# A minibinder on the sheet of an NTF2 family protein

The binder covers a patch of β-strands and adjoining loops on a nuclear transport factor 2 (NTF2) family protein from Streptomyces canus, meeting it with helices 1, 3 and 4. All structures and outcomes here come from computation, not from an assay.

Target sequence: MTAIQRTPTDTVRSLFAAIDDGNFVSEIDTLVAEDVYFHFGSTEPQSTKAALVGTMEALGGSIDGIRHDISALWEPEPGTVVVTCDVHYRRNDGRELTLPCCNVFRVRDGLVHDYRIYMDINPALAP

Starting binder: GKPPKAYTLKQLFDKTVDVLEELAKEGYELLEEQEEVYEKVKEQIPGADEEDLRAIFEANLIIIRIAGPGYLRRYRRKRAQ

Each step edits the parent, the best binder so far. Edited residues are always the binder's, and the residues they touch are the target's.

## Helices 1 and 3 on the strands

What happens with threonine in place of Lys10 and arginine in place of Phe13? Both original residues lie on Trp74, and Phe13 also meets Val82. The variant is predicted to bind worse and has no reliable placement. Arginine probably suits this nonpolar patch poorly.

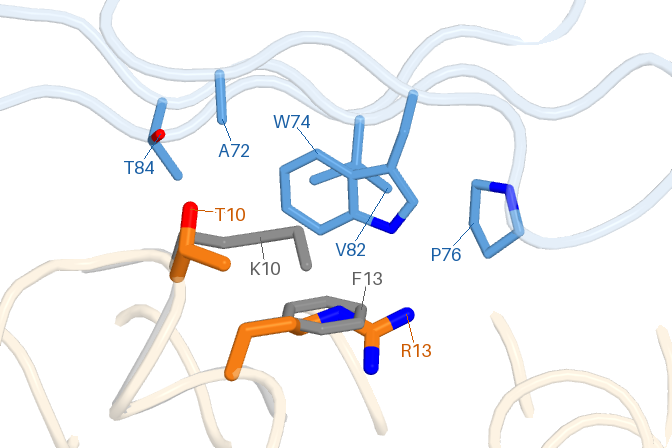
Thr10 and Arg13 near the target's Trp74 and Val82, with old side chains gray, new ones orange and target residues blue. Dashes in these pictures mark polar contacts in a single prediction; only those that persist from model to model count as bonds in the text.

What about proline in place of Glu58 and leucine in place of Ala59? Glu58 rests on Tyr118, while Ala59 grazes Cys102 and Val104. The modelled interaction gets weaker, leaving the pose uncertain. Proline lacks a backbone NH and may disturb helix 3.

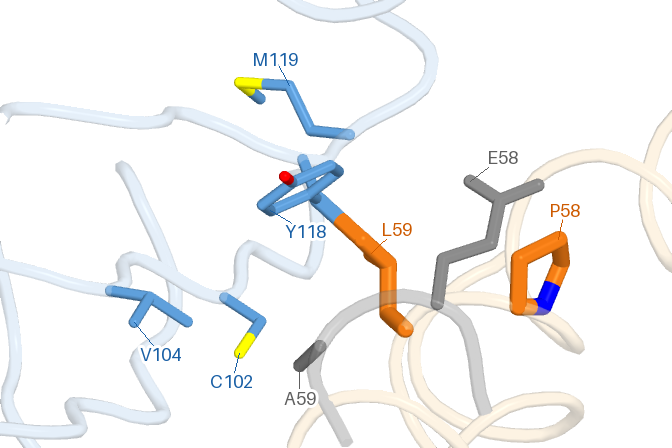
Pro58 and Leu59 near the target's Cys102, Val104 and Tyr118.

## Helix 4 and the loop beside the strands

How does the binder fare with lysine in place of Tyr71 and glutamate in place of Lys78? Tyr71 leans on Glu77, and Lys78 hydrogen-bonds to the backbone of Glu75. It is predicted to bind more weakly, without a clear pose. Glutamate cannot donate that bond, and this acidic loop may repel it.

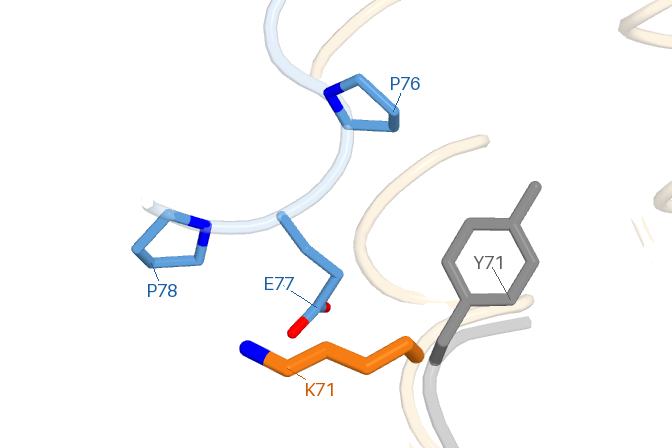
Lys71 near the target's Pro76 and Glu77.

## Across the strands and loop

What follows from tyrosine in place of Lys10 and arginine in place of Phe13, both on Trp74? Predicted binding is worse, and no placement is convincing. Arg13 has now accompanied two different residues at position 10, making it a suspect, though it is never tested alone.

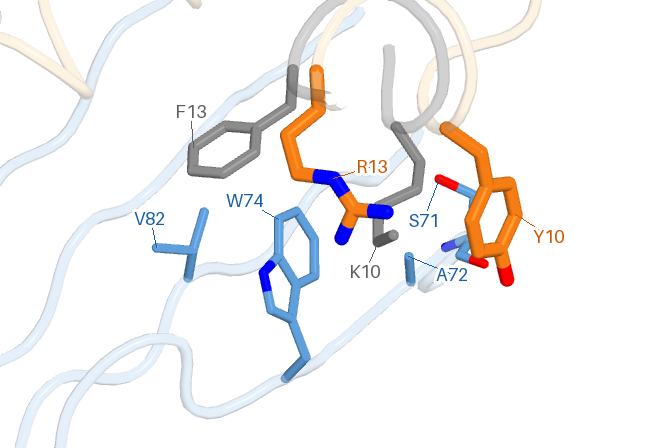
Tyr10 and Arg13 near the target's Ala72, Trp74 and Val82.

What comes of phenylalanine in place of Leu9 and methionine in place of Tyr75? The old side chains touch Thr84 and Pro76, respectively. The modelled interaction weakens and the pose is unresolved. Both replacements are nonpolar, so shape may matter as much as hydrophobicity.

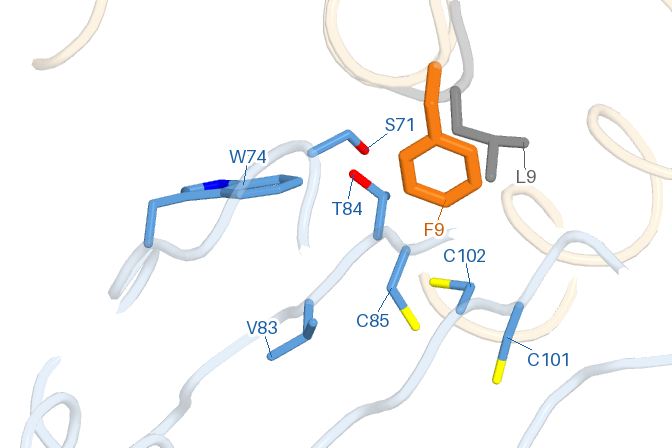
Phe9 near the target's Thr84 and Cys102.

And arginine in place of both Lys10, on Trp74, and Ile63, on Thr80? This variant is predicted to bind worse and finds no definite position. Arg10 keeps its charge, but Arg63 brings a new one where a compact nonpolar side chain sat, which may be costly.

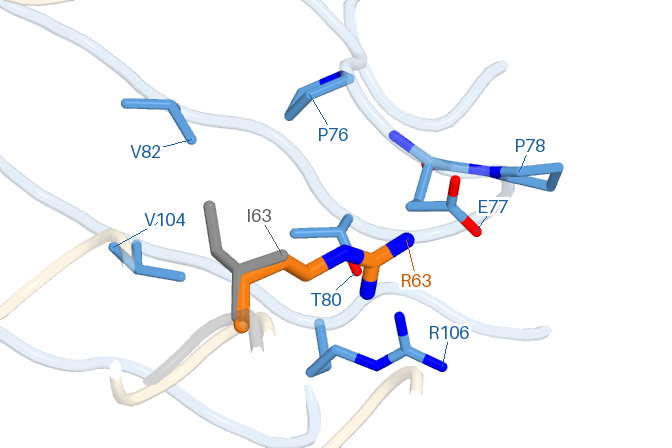
Arg63 near the target's Thr80, Val82 and Arg106.

What is the effect of valine in place of Asp52 and glutamine in place of Glu58? Asp52 has no lasting contact, while Glu58 lies on Tyr118. The binder is predicted to bind more weakly, with an uncertain pose. Both edits remove negative charge, but the contacts offer no explanation.

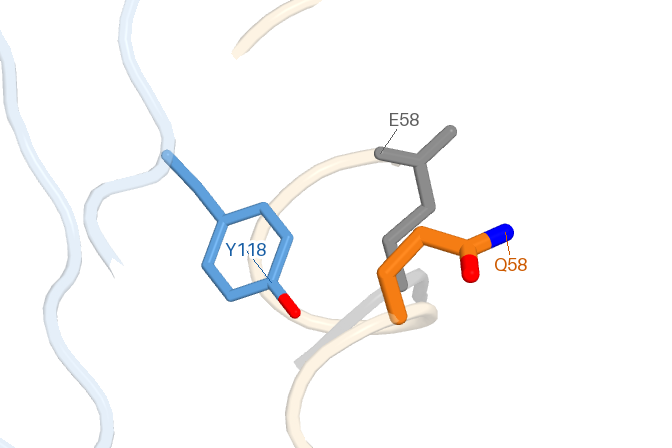
Gln58 beside the target's Tyr118.

What about aspartate in place of Glu58, on Tyr118, and alanine in place of Lys78, bonded to the Glu75 backbone? The modelled interaction gets weaker, and no dependable pose emerges. Aspartate has less reach and alanine's side chain cannot hydrogen-bond, so either could be responsible.

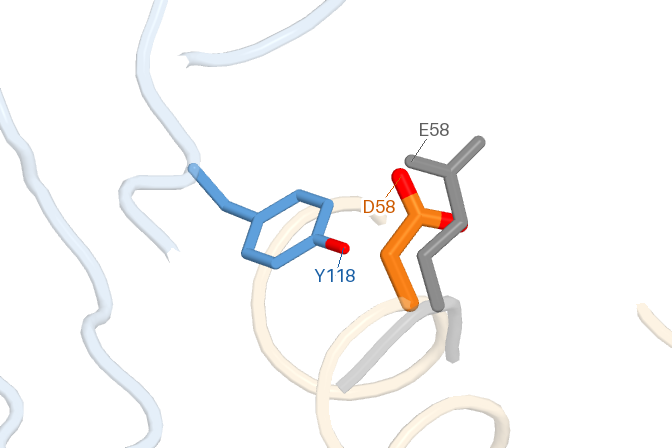
Asp58 beside the target's Tyr118.

Where do leucine in place of Lys10, on Trp74, and aspartate in place of Tyr71, on Glu77, lead? The variant is predicted to bind worse and has no trustworthy placement. Trading a ring for an acid beside Glu77 plausibly adds repulsion. The starting binder remains the parent.

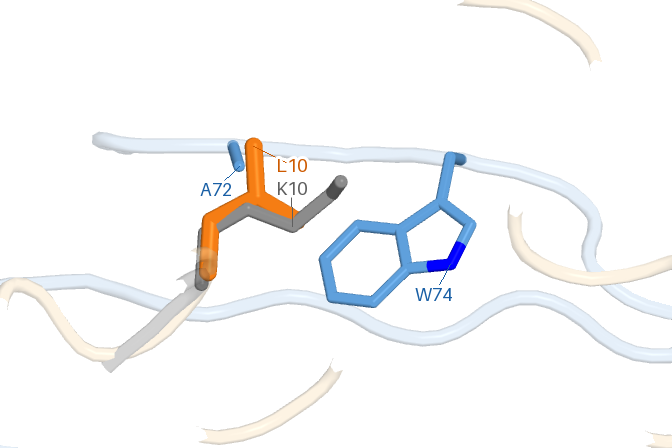
Leu10 near the target's Ala72 and Trp74.

## Around the target's Arg106 and Glu77

What happens with glutamine in place of Ile66, on Arg106, and phenylalanine in place of Tyr71, on Glu77? The design is predicted to bind much more tightly, and both edits enter the new parent. The pose shifts, though each position keeps its partner. A polar amide may suit the charged surroundings of Arg106 better than isoleucine, but this step cannot separate the edits.

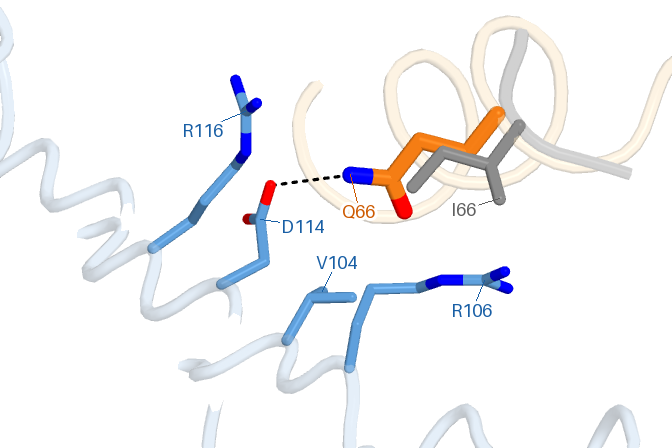
Gln66 near the target's Arg106, Asp114 and Arg116.

What about histidine in place of Gln66, on Arg106, and glutamine in place of Arg74, which forms a salt bridge with Glu77? The modelled interaction gets far weaker. The binder shifts, with His66 hydrogen-bonding to Asn122 and Gln74 to Asn92, while its Tyr75 and Lys78 also find new partners. These bonds apparently cannot make up for the original contacts.

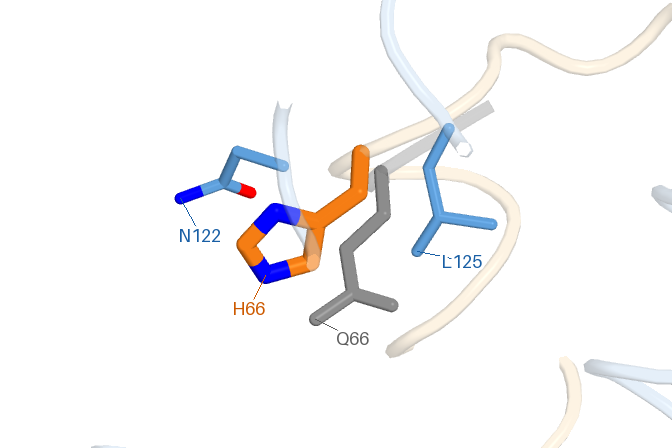
His66 near the target's Asn122 and Leu125.

How do asparagine in place of Lys25 and tyrosine in place of Phe71 fare? Lys25 makes no persistent contact, and Phe71 lies on Glu77. The variant is predicted to bind much worse, with no clear pose. The contacts do not explain this, although asparagine can destabilize a helix.

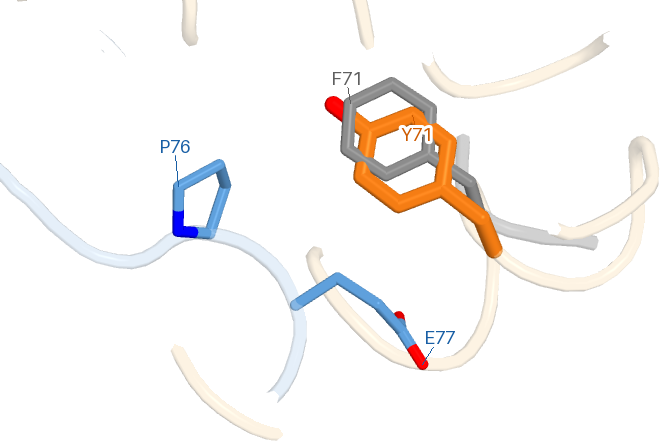
Tyr71 near the target's Pro76 and Glu77.

What if tyrosine in place of Phe71, on Glu77, comes with arginine in place of Ile62, which touches Val104, Arg116 and Tyr118? Predicted binding is about the same, and the parent stays. The pose shifts: Arg62 brushes Gln46 and Thr55, Tyr71 meets Ala58, and the binder's Lys78 bonds to the backbone of the target's Ile63. A similar outcome can thus conceal a different interface.

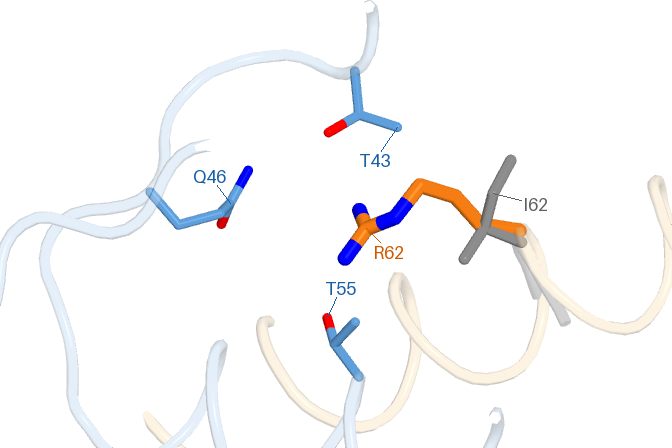
Arg62 near the target's Gln46 and Thr55.

And tyrosine in place of Phe71, on Glu77, with valine in place of Ala6, a loop residue without stable contacts? This design is predicted to bind better and becomes the parent, keeping both edits. Tyr71 stays on Glu77, the binder's Ala67 joins it, and its Tyr75 gains Trp74. Val6 still makes no lasting contact, so any effect is probably indirect. Tyr71 has accompanied a loss, a tie and a gain, so its companions seem to matter.

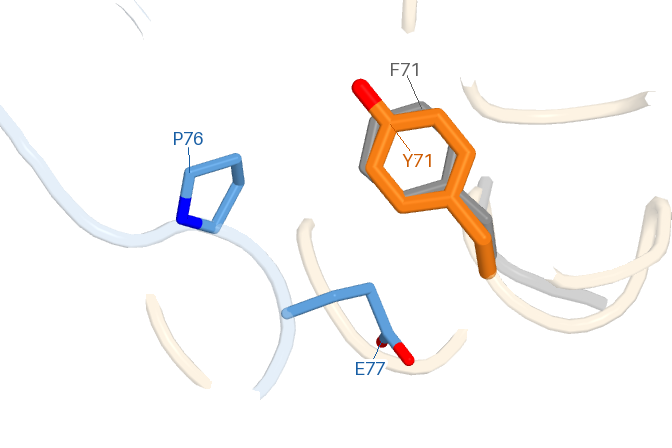
Tyr71 beside the target's Pro76 and Glu77.

## Helix 3 and its neighbours

What comes of isoleucine in place of Ala59, now on Tyr118, and tyrosine in place of Arg74, paired with Glu77? The binder is predicted to bind far more weakly. It adopts another pose, with Ile59 on Gln46, Ala51 and Gly54, and Tyr74 against Gly61, Ser62 and Asn92, hydrogen-bonded to Asp64. Crowding at position 59 or the lost salt bridge could displace it.

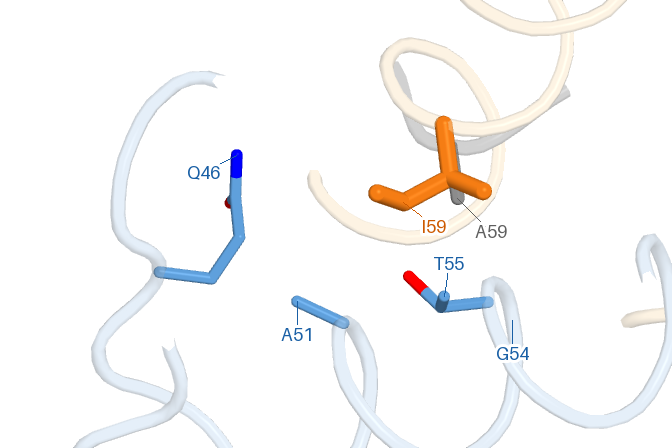
Ile59 near the target's Gln46, Ala51 and Gly54.

What about lysine in place of Ala67 and glycine in place of Arg74, both touching Glu77? The modelled interaction gets much weaker. In a different pose, Lys67 only skims Ser62, Asn92 and Leu125, and Gly74 holds no contact. A positive charge at position 67 apparently cannot stand in for Arg74, and glycine may loosen helix 4.

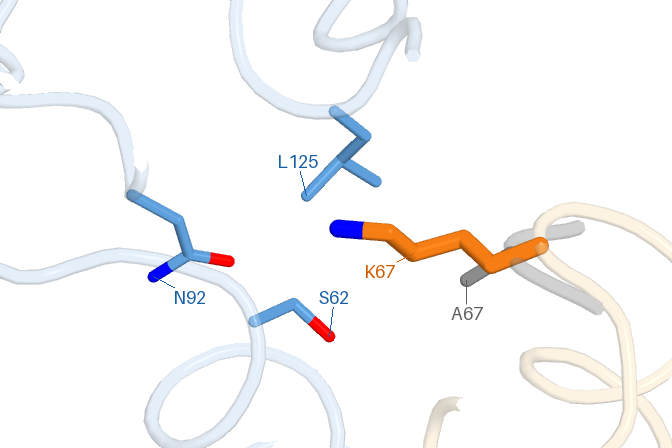
Lys67 near the target's Ser62, Asn92 and Leu125.

What follows from methionine in place of Glu58 and leucine in place of Ala59, both on Tyr118? Predicted binding is far worse. Leu59 reaches Cys102 and Val104, but Met58 loses steady contact. The binder's Ile56 leaves Cys102, and its Glu51 moves away from the like-charged Asp120. The larger leucine may prop helix 3 off the sheet.

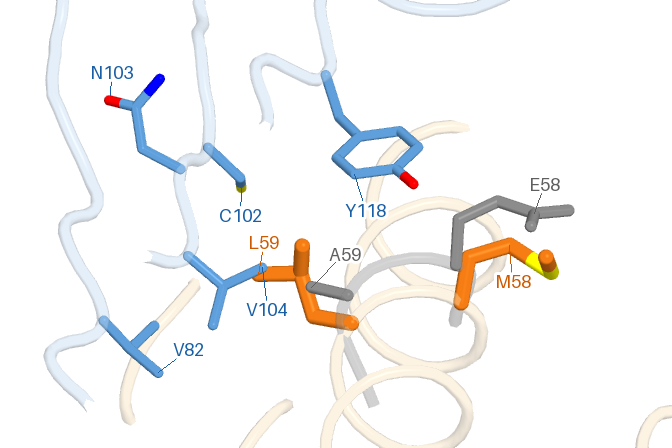
Met58 and Leu59 near the target's Cys102, Val104 and Tyr118.

How about arginine in place of both Lys10, on Ala72 and Trp74, and Ala59, on Tyr118? The variant is predicted to bind much more weakly and has no settled pose. Every enlargement of position 59 has accompanied a loss, suggesting little room there.

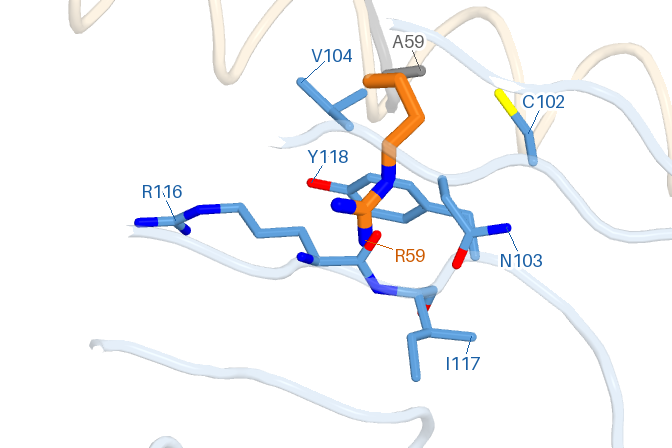
Arg59 near the target's Cys102, Val104 and Tyr118.

What happens with serine in place of Leu9, on Thr84, and phenylalanine in place of Ile62, on Arg116 and Tyr118? The modelled interaction gets far weaker. The binder relocates, putting Ser9 on Ala50 and Val53, and Phe62 on Phe40, Thr43 and Ile121. Losing leucine's nonpolar bulk or changing the shape at position 62 may unseat it.

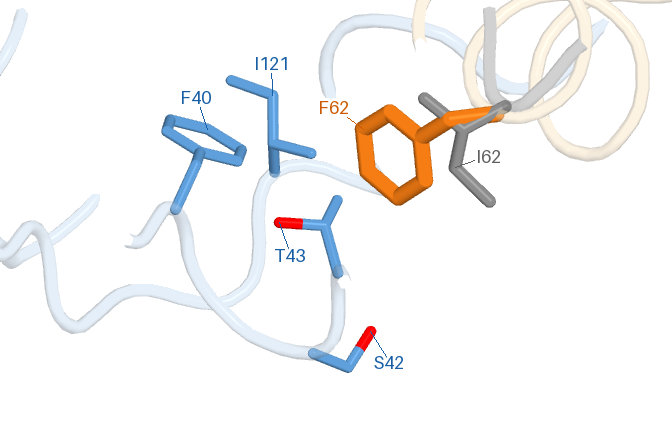
Phe62 near the target's Phe40, Thr43 and Ile121.

## What this target wants

The best design differs from the start only by Val6 and Gln66. It is predicted to bind far more tightly, with a confidently modelled interface.

Final binder: GKPPKVYTLKQLFDKTVDVLEELAKEGYELLEEQEEVYEKVKEQIPGADEEDLRAIFEANLIIIRQAGPGYLRRYRRKRAQ

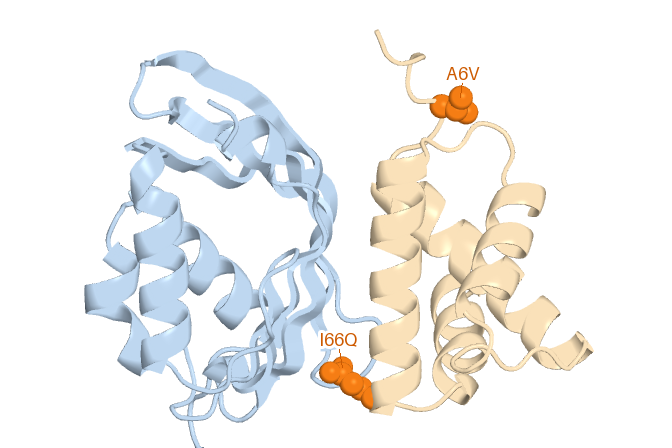
The final complex, with the target pale blue, the binder pale orange, and Val6 and Gln66 as orange spheres.

The predictions favor nonpolar packing on the strands. In helix 1, Leu9 covers the target's Thr84, while Phe13 and Lys10 lie on its Trp74. In helix 3, small Ala55 and Ala59 join Glu58 and Ile62 around the target's Tyr118, and Ile63 meets its Thr80 and Val104.

At position 66 they favor polar glutamine, which in the final model lies on the target's Arg106 and hydrogen-bonds to its Asp114. Along the acidic loop, they favor aromatic rings at binder positions 71 and 75, Arg74 for the salt bridge to Glu77, and Lys78 for the bond to the Glu75 backbone.

They disfavor enlarging Ala59, replacing Lys10, Glu58 or Arg74, putting arginine at position 13, and adding acids to helix 4. Because every step pairs two edits, these preferences remain inferences.